How does a binder hold on to a largely helical surface where acidic and basic side chains are interspersed with small hydrophobic patches? It has to cover the nonpolar groups while giving nearby charges either a partner or access to water. That is the problem this site on an integrase DNA-binding domain-containing protein from Pseudomonadota poses to a nanobody.

The target sequence is: MLTDAALKHLKPKEKAYKVTDRDGMYVRVGTNGTISFRLDYRLHRRRETVTFGKYGPSGLSLASAREKCIDAKRMVQEGLSPSIEKQRDKRRIKEALEGAQRLPIDADAGLS

The starting nanobody is: QVQLVESGGGLVQAGDSLRLSCAASGRTFSRRAMGWFRQALGKEREFVAVIYWLSGDTYYTDSVKGRFTISRDNAKNTVYLQMNSLKPEDTAVYYCAREYPFAGGPDYLEAEYDYWGQGTQVTVSS

Folding the sequences together gives this model.
Amino acid sequence: MLTDAALKHLKPKEKAYKVTDRDGMYVRVGTNGTISFRLDYRLHRRRETVTFGKYGPSGLSLASAREKCIDAKRMVQEGLSPSIEKQRDKRRIKEALEGAQRLPIDADAGLS
Amino acid sequence: QVQLVESGGGLVQAGDSLRLSCAASGRTFSRRAMGWFRQALGKEREFVAVIYWLSGDTYYTDSVKGRFTISRDNAKNTVYLQMNSLKPEDTAVYYCAREYPFAGGPDYLEAEYDYWGQGTQVTVSS
Repeated sequence: MLTDAALKHLKPKEKAYKVTDRDGMYVRVGTNGTISFRLDYRLHRRRETVTFGKYGPSGLSLASAREKCIDAKRMVQEGLSPSIEKQRDKRRIKEALEGAQRLPIDADAGLS
Repeated sequence: QVQLVESGGGLVQAGDSLRLSCAASGRTFSRRAMGWFRQALGKEREFVAVIYWLSGDTYYTDSVKGRFTISRDNAKNTVYLQMNSLKPEDTAVYYCAREYPFAGGPDYLEAEYDYWGQGTQVTVSS
């Protein structure tokens, strides 16, 4: 199991590698030192992976990633894809960031 | 669908305490991380605190650490912000907000939150 201290000490290697946390979540440490939180699961006889985000001050905390992992496992039990929901959230967040240059007080019902 | 209603604001003296409440209602995909932001007159809205549902872990902006405590009551579907040792610079409209289910960025960014309350005014006089 991981701690914030352990995550901060993970170093890149010649090849990307995985370190297991809990509840099936793991981190992937890339050769460039990027640490990302992931879950592998089966849905409708297919293997899928969801990446929750990157570890770091401009990304996810370990606590946030663990919470998302529990939610993802519940979605899978209900027959729903965490990867699809992640894509929807990413799109909505991207749209919100691009819209920050507009009149933010207006309802933006037409963008979806 | 989701509604967030803040309450508990008011006029207080420096050094006083105040507790804000944020009642959440409506449909949810699951229980979510909840945050507090504040906006002083003429300033941008800034992050104050966040609480995670499953872990109960909390994070605070530096200016409120040790004075403010975010908590939640799952039975009441309510998030609280206990504000102690209030200062005039804490004067602002306080908003509660809910994170997207799979927001992948930092929790201090407004864009990571999909629903917002209407806000409650806190005024701290010297």

All structures and binding effects here are computed predictions, not experimental observations. Numbering runs sequentially along each chain and follows no antibody scheme.

At the start, the binder's CDR2 loop lies against the target helix around A63 and E67, while CDR3 reaches between that helix and the one carrying target D89 and I93. Each step makes one substitution in the working design, the best so far, and is judged against it.

F102L, in CDR3, is far inferior by the score. The phenylalanine sits among target F52, K68, A72, M75, E85 and K86, with a backbone hydrogen bond to D89. With leucine, the complex cannot be modelled with confidence. The starting design may depend on the larger side chain to fill this pocket.

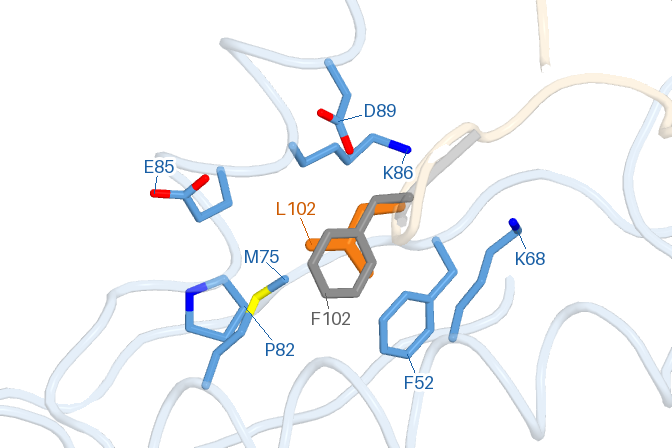
F102L is shown with the old side chain in gray, the new one in orange, and target residues including F52, K68 and M75 in blue. The close-ups each come from a single predicted structure, whose polar contacts are dashed; the text counts only contacts that most of the models share.

The CDR2 substitution Y52F also proves far inferior. The tyrosine rests against target A63, S64 and E67, and no reliable placement emerges for the variant. Only a hydroxyl is removed, which suggests that this polar edge needs more than a bare ring.

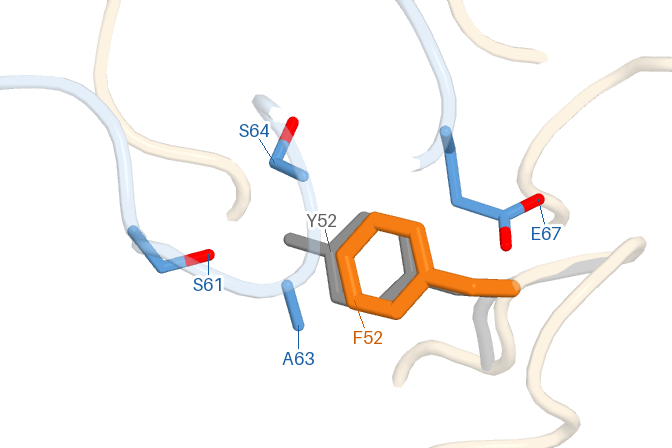
Y52F is shown with target S61, A63, S64 and E67.

By the score, Y100F is inferior. This CDR3 tyrosine lies across target D89, R92 and I93. Its hydroxyl may suit those charged surroundings in the starting design, but the variant's structure is too uncertain to confirm that.

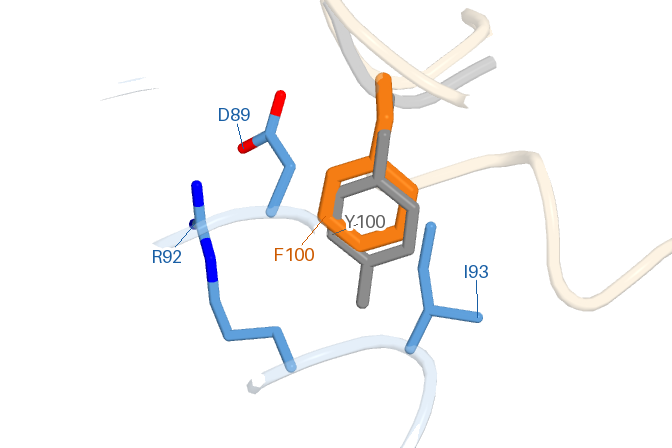
Y100F appears beside target D89, R92 and I93.

L54V gives an inferior design as well. The CDR2 leucine touches target E67 and I70 and has a backbone hydrogen bond to E67. Valine is shorter and branches nearer the backbone, so it may fall short of I70, though there is no dependable structure to inspect.

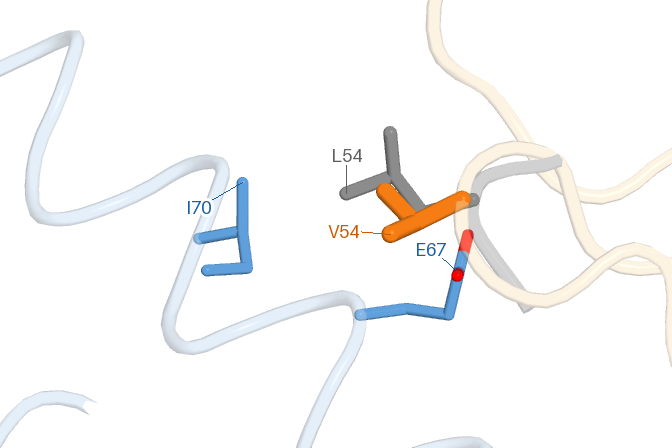
L54V is drawn with target E67 and I70.

With Y100Q, the result is far inferior. A flexible amide replaces the ring that covers target D89, R92 and I93, and no clear binding arrangement is predicted. Polarity alone apparently cannot replace nonpolar surface here.

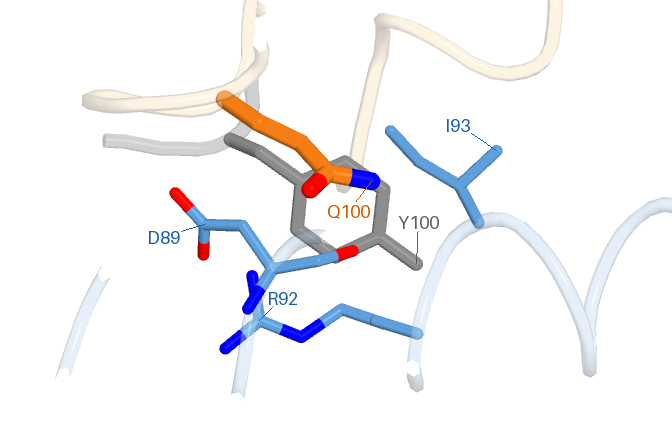
Y100Q is shown against target D89, R92 and I93.

The score rates P106Y far inferior. The CDR3 proline meets S58 in a target loop, whereas the tyrosine variant cannot be placed reliably. Either the added bulk or the loss of proline's backbone restraint could be responsible.

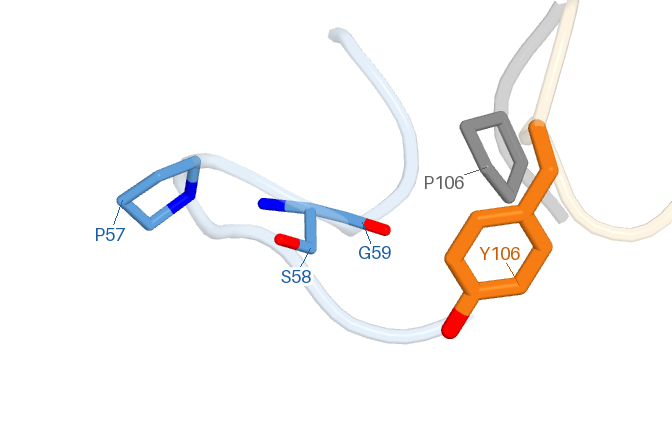
P106Y appears with target P57, S58 and G59.

E99R is superior by the score and enters the working design. This CDR3 position gives up a salt bridge with target K68, and the arginine hydrogen bonds to target S64 while sitting near K68's like charge. Elsewhere, binder R31 gains a salt bridge with target D71, and binder W53 and L54 gain packing against target E67 and R66, respectively. Binder E112 leaves target I93. The wider adjustment plausibly outweighs the repulsion, so one charge pair is a poor guide to a whole interface.

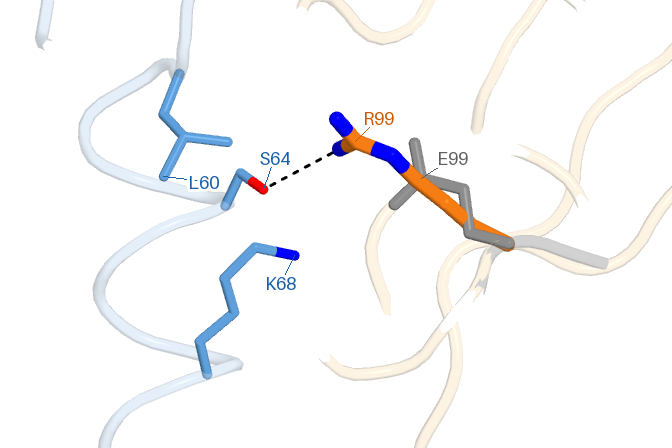
E99R is drawn with target L60, S64 and K68.

On this new background, G104T is far inferior. The CDR3 glycine only grazes target F52, G53, K54, G59 and L60, yet threonine leaves no trustworthy model of the complex. A residue with little contact can still matter, perhaps because space is tight or the loop needs glycine's backbone freedom.

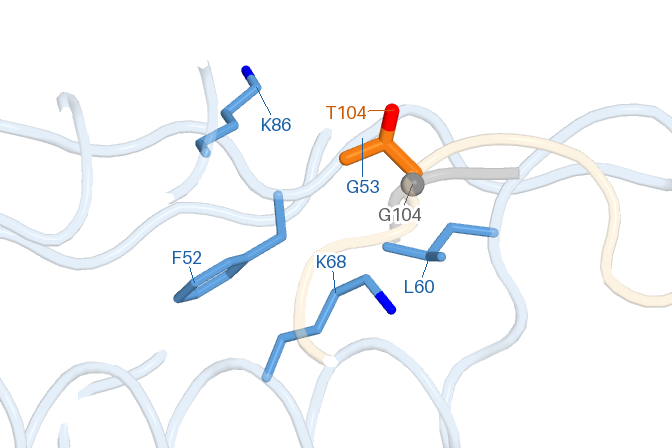
G104T is shown among target F52, G53, L60, K68 and K86.

Y100L comes out about level, so tyrosine stays. Leucine covers the same target residues, D89, R92 and I93, although binder R31 loses its salt bridge with target D71. In this background, an aliphatic side chain seems able to do the ring's job.

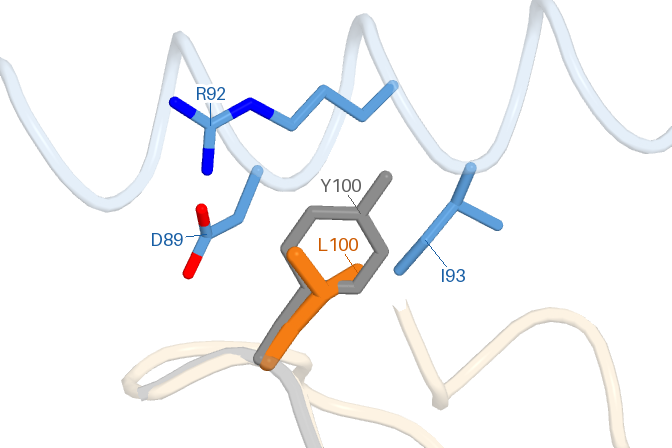
Y100L appears beside target D89, R92 and I93.

P101R yields a superior design and is carried forward. The CDR3 proline has a backbone hydrogen bond to target K68 and leans on D89. Arginine instead lies along target D71, forms a salt bridge with it, and has a backbone hydrogen bond to D89. Binder F102 also reaches target P82, while hydrogen bonds from binder R99 to target S64 and from binder Y108 to the target P57 backbone disappear. Pairing with the acidic D71 is a likely source of the gain.

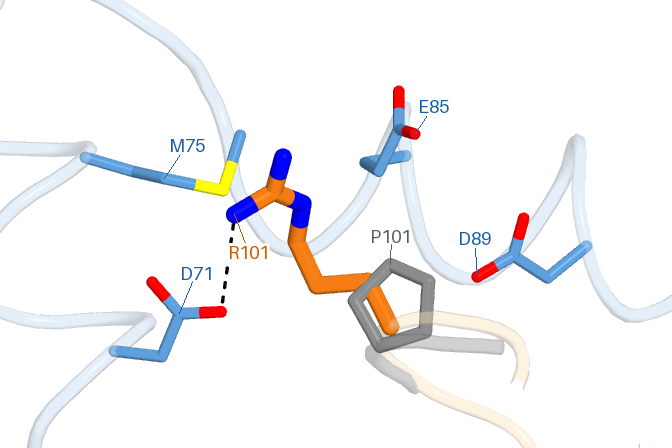
P101R is drawn with target D71, M75, E85 and D89.

A103G, further along CDR3, is superior by the score and is kept. Alanine and glycine both have a backbone hydrogen bond to target K68, so the visible changes lie elsewhere. Binder R101 gains its own backbone hydrogen bond to K68, binder L109 meets target L97, and binder E112 returns to target I93. Removing the methyl group may let the loop settle more closely.

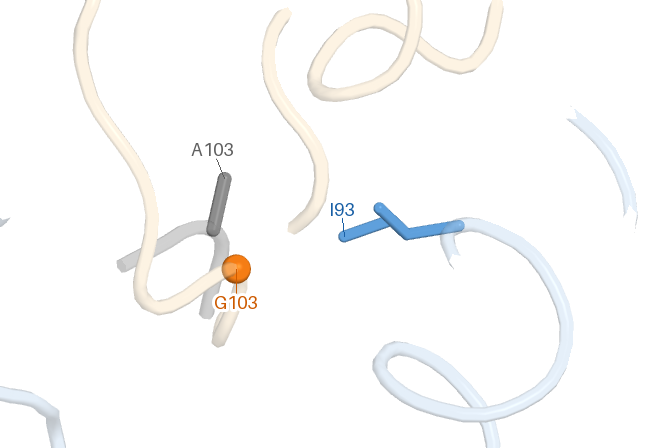
A103G is shown with target I93.

F102W is inferior to this working design. Tryptophan keeps contact with target M75, P82, E85 and K86 and hydrogen bonds to D89, but loses F52, K68 and A72. Binder Y100 gains a backbone hydrogen bond to target K68 but leaves R92, and binder R101 loses its packing on target D71 and its backbone bond to D89. The larger ring seems to fit the pocket poorly and disturb its neighbors.

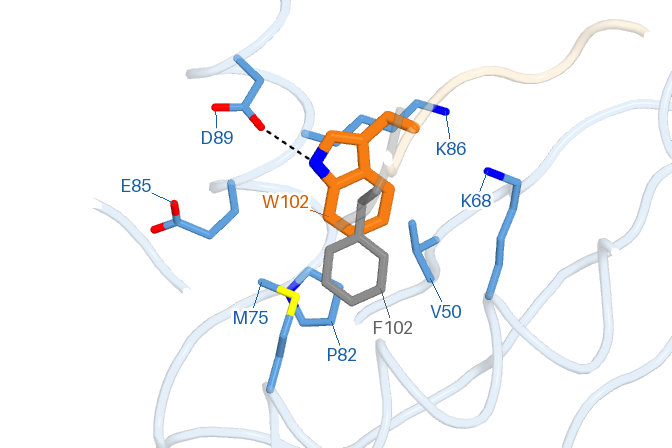
F102W appears among target residues including K68, M75, P82 and D89.

The step to G105K is inferior by the score. The CDR3 glycine skims target S58, G59 and L60, and lysine merely brushes the latter two, finding no salt bridge. Some contacts form, including binder P106 with target G59, but binder Y52 loses a hydrogen bond to target S61, and binder L109 and E112 leave target L97 and I93. Making room for lysine may shift the loop.

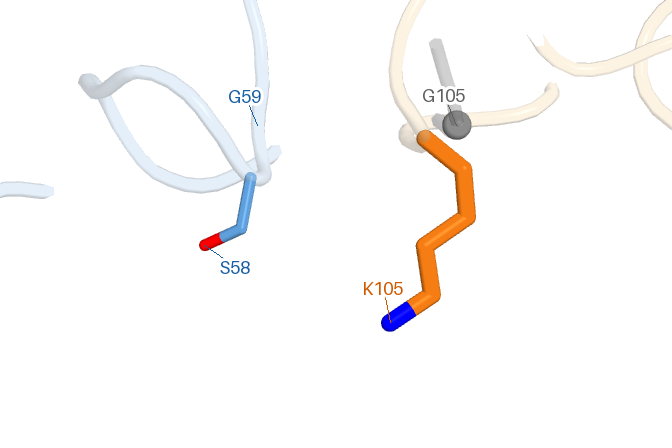
G105K is drawn with target S58 and G59.

Y100F, tried on the current working design, scores about the same and is not adopted. Phenylalanine covers target D89, R92 and I93 just as tyrosine does. The hydroxyl that seemed useful at the start now appears dispensable.

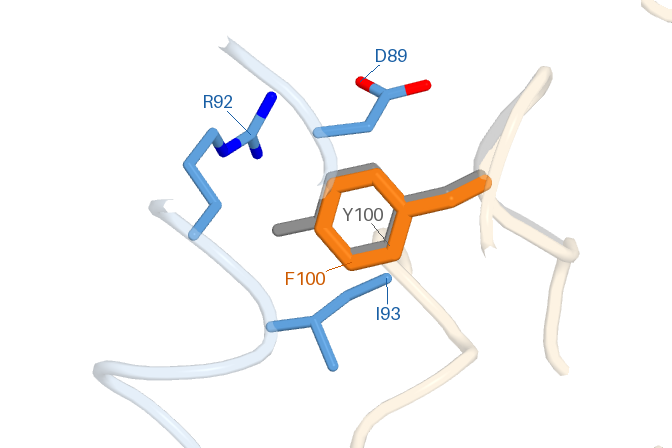
Y100F is shown against target D89, R92 and I93.

E112G turns out far inferior. The glutamate, late in CDR3, rests on target I93, and the glycine variant has no convincing predicted complex. That contact alone does not explain the result, since E99R improved the design while losing it. The side chain may also support the loop's shape.

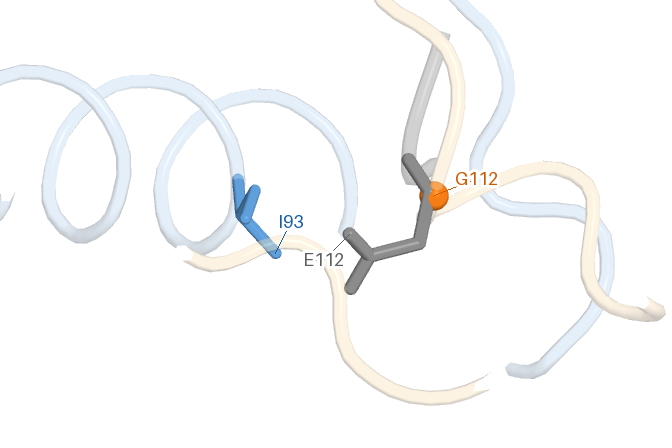
E112G appears with target I93.

F102M leaves the score essentially unchanged, and phenylalanine is retained. Methionine keeps target F52, K68, A72, E85 and K86 and the backbone hydrogen bond to D89. It loses target M75 and P82, but binder R101 picks up M75. A flexible hydrophobic chain seems adequate in this setting.

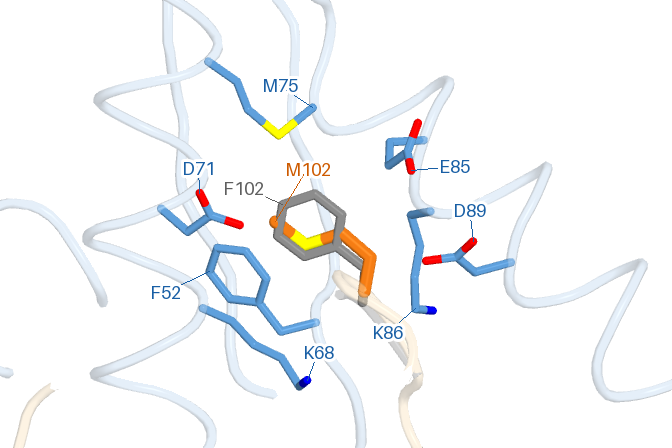
F102M is drawn among target residues including F52, K68, M75 and K86.

F102L is now roughly equal by the score, and the working design stands. Leucine keeps the phenylalanine's contacts except target A72, and binder R101 again reaches target M75. The same substitution was far inferior at the start. The intervening changes may have reduced reliance on the ring, though none can be singled out.

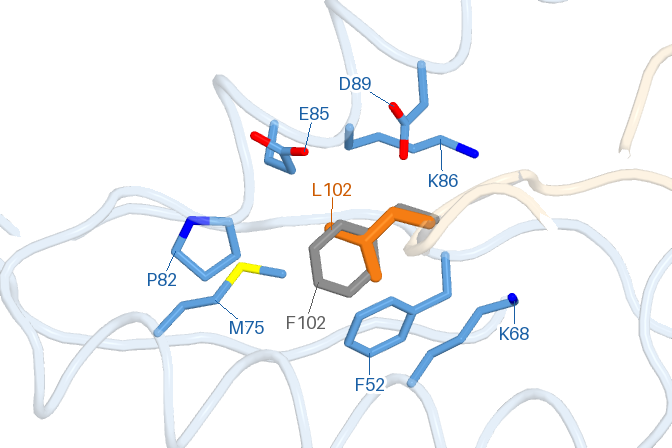
F102L is shown with target residues including F52, K68, M75 and P82.

G105N is inferior by the score. Where glycine lightly touches target S58, G59 and L60, asparagine makes only glancing contact with G59, L60 and I93. As with lysine, binder P106 gains target G59 while binder L109 and E112 lose target L97 and I93. The shared pattern suggests a problem of size or backbone shape more than charge.

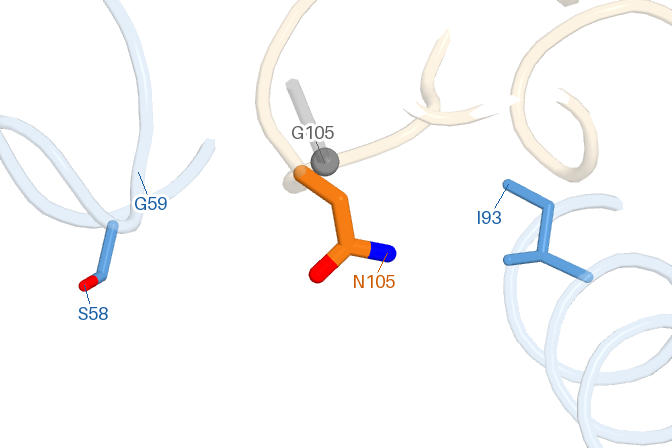
G105N appears beside target S58, G59 and I93.

The best design overall combines E99R, P101R and A103G. It is far superior to the start by the score, and its interface is predicted with confidence.

Its sequence is: QVQLVESGGGLVQAGDSLRLSCAASGRTFSRRAMGWFRQALGKEREFVAVIYWLSGDTYYTDSVKGRFTISRDNAKNTVYLQMNSLKPEDTAVYYCARRYRFGGGPDYLEAEYDYWGQGTQVTVSS

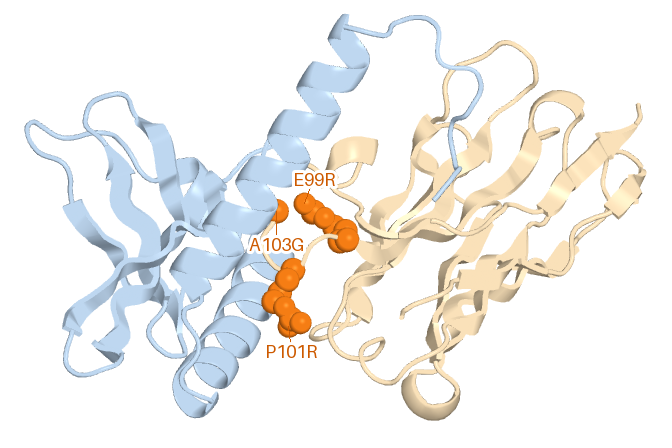
The whole complex shows the target in pale blue and the binder in pale orange, with orange spheres marking the substitutions E99R, P101R and A103G.

For this target, the predictions favor a hydrophobic side chain at binder position 102, seated among target F52, K68, E85 and K86. Phenylalanine serves throughout, methionine and leucine match it in the improved loop, and tryptophan appears too large. Binder position 100 needs nonpolar surface against target D89, R92 and I93. Tyrosine supplies it, as do leucine and phenylalanine in later backgrounds, whereas glutamine is strongly disfavored in the starting design.

Around that core, the predictions favor arginine at binder 101, which joins binder R31 in pairing with target D71, and arginine over glutamate at binder 99 despite the nearby target K68. In CDR2, they favor Y52 with its hydroxyl and leucine over valine at 54, with W53 and L54 lying against target E67 and I70.

The shape of CDR3 seems to matter too. The predictions favor glycine at binder 103, 104 and 105, proline at 106 and glutamate at 112, with binder L109, A111 and E112 resting on the target's I93 and L97 patch. They argue against adding side chains to the glycine run, putting a bulky ring at 106, or stripping the side chain from 112.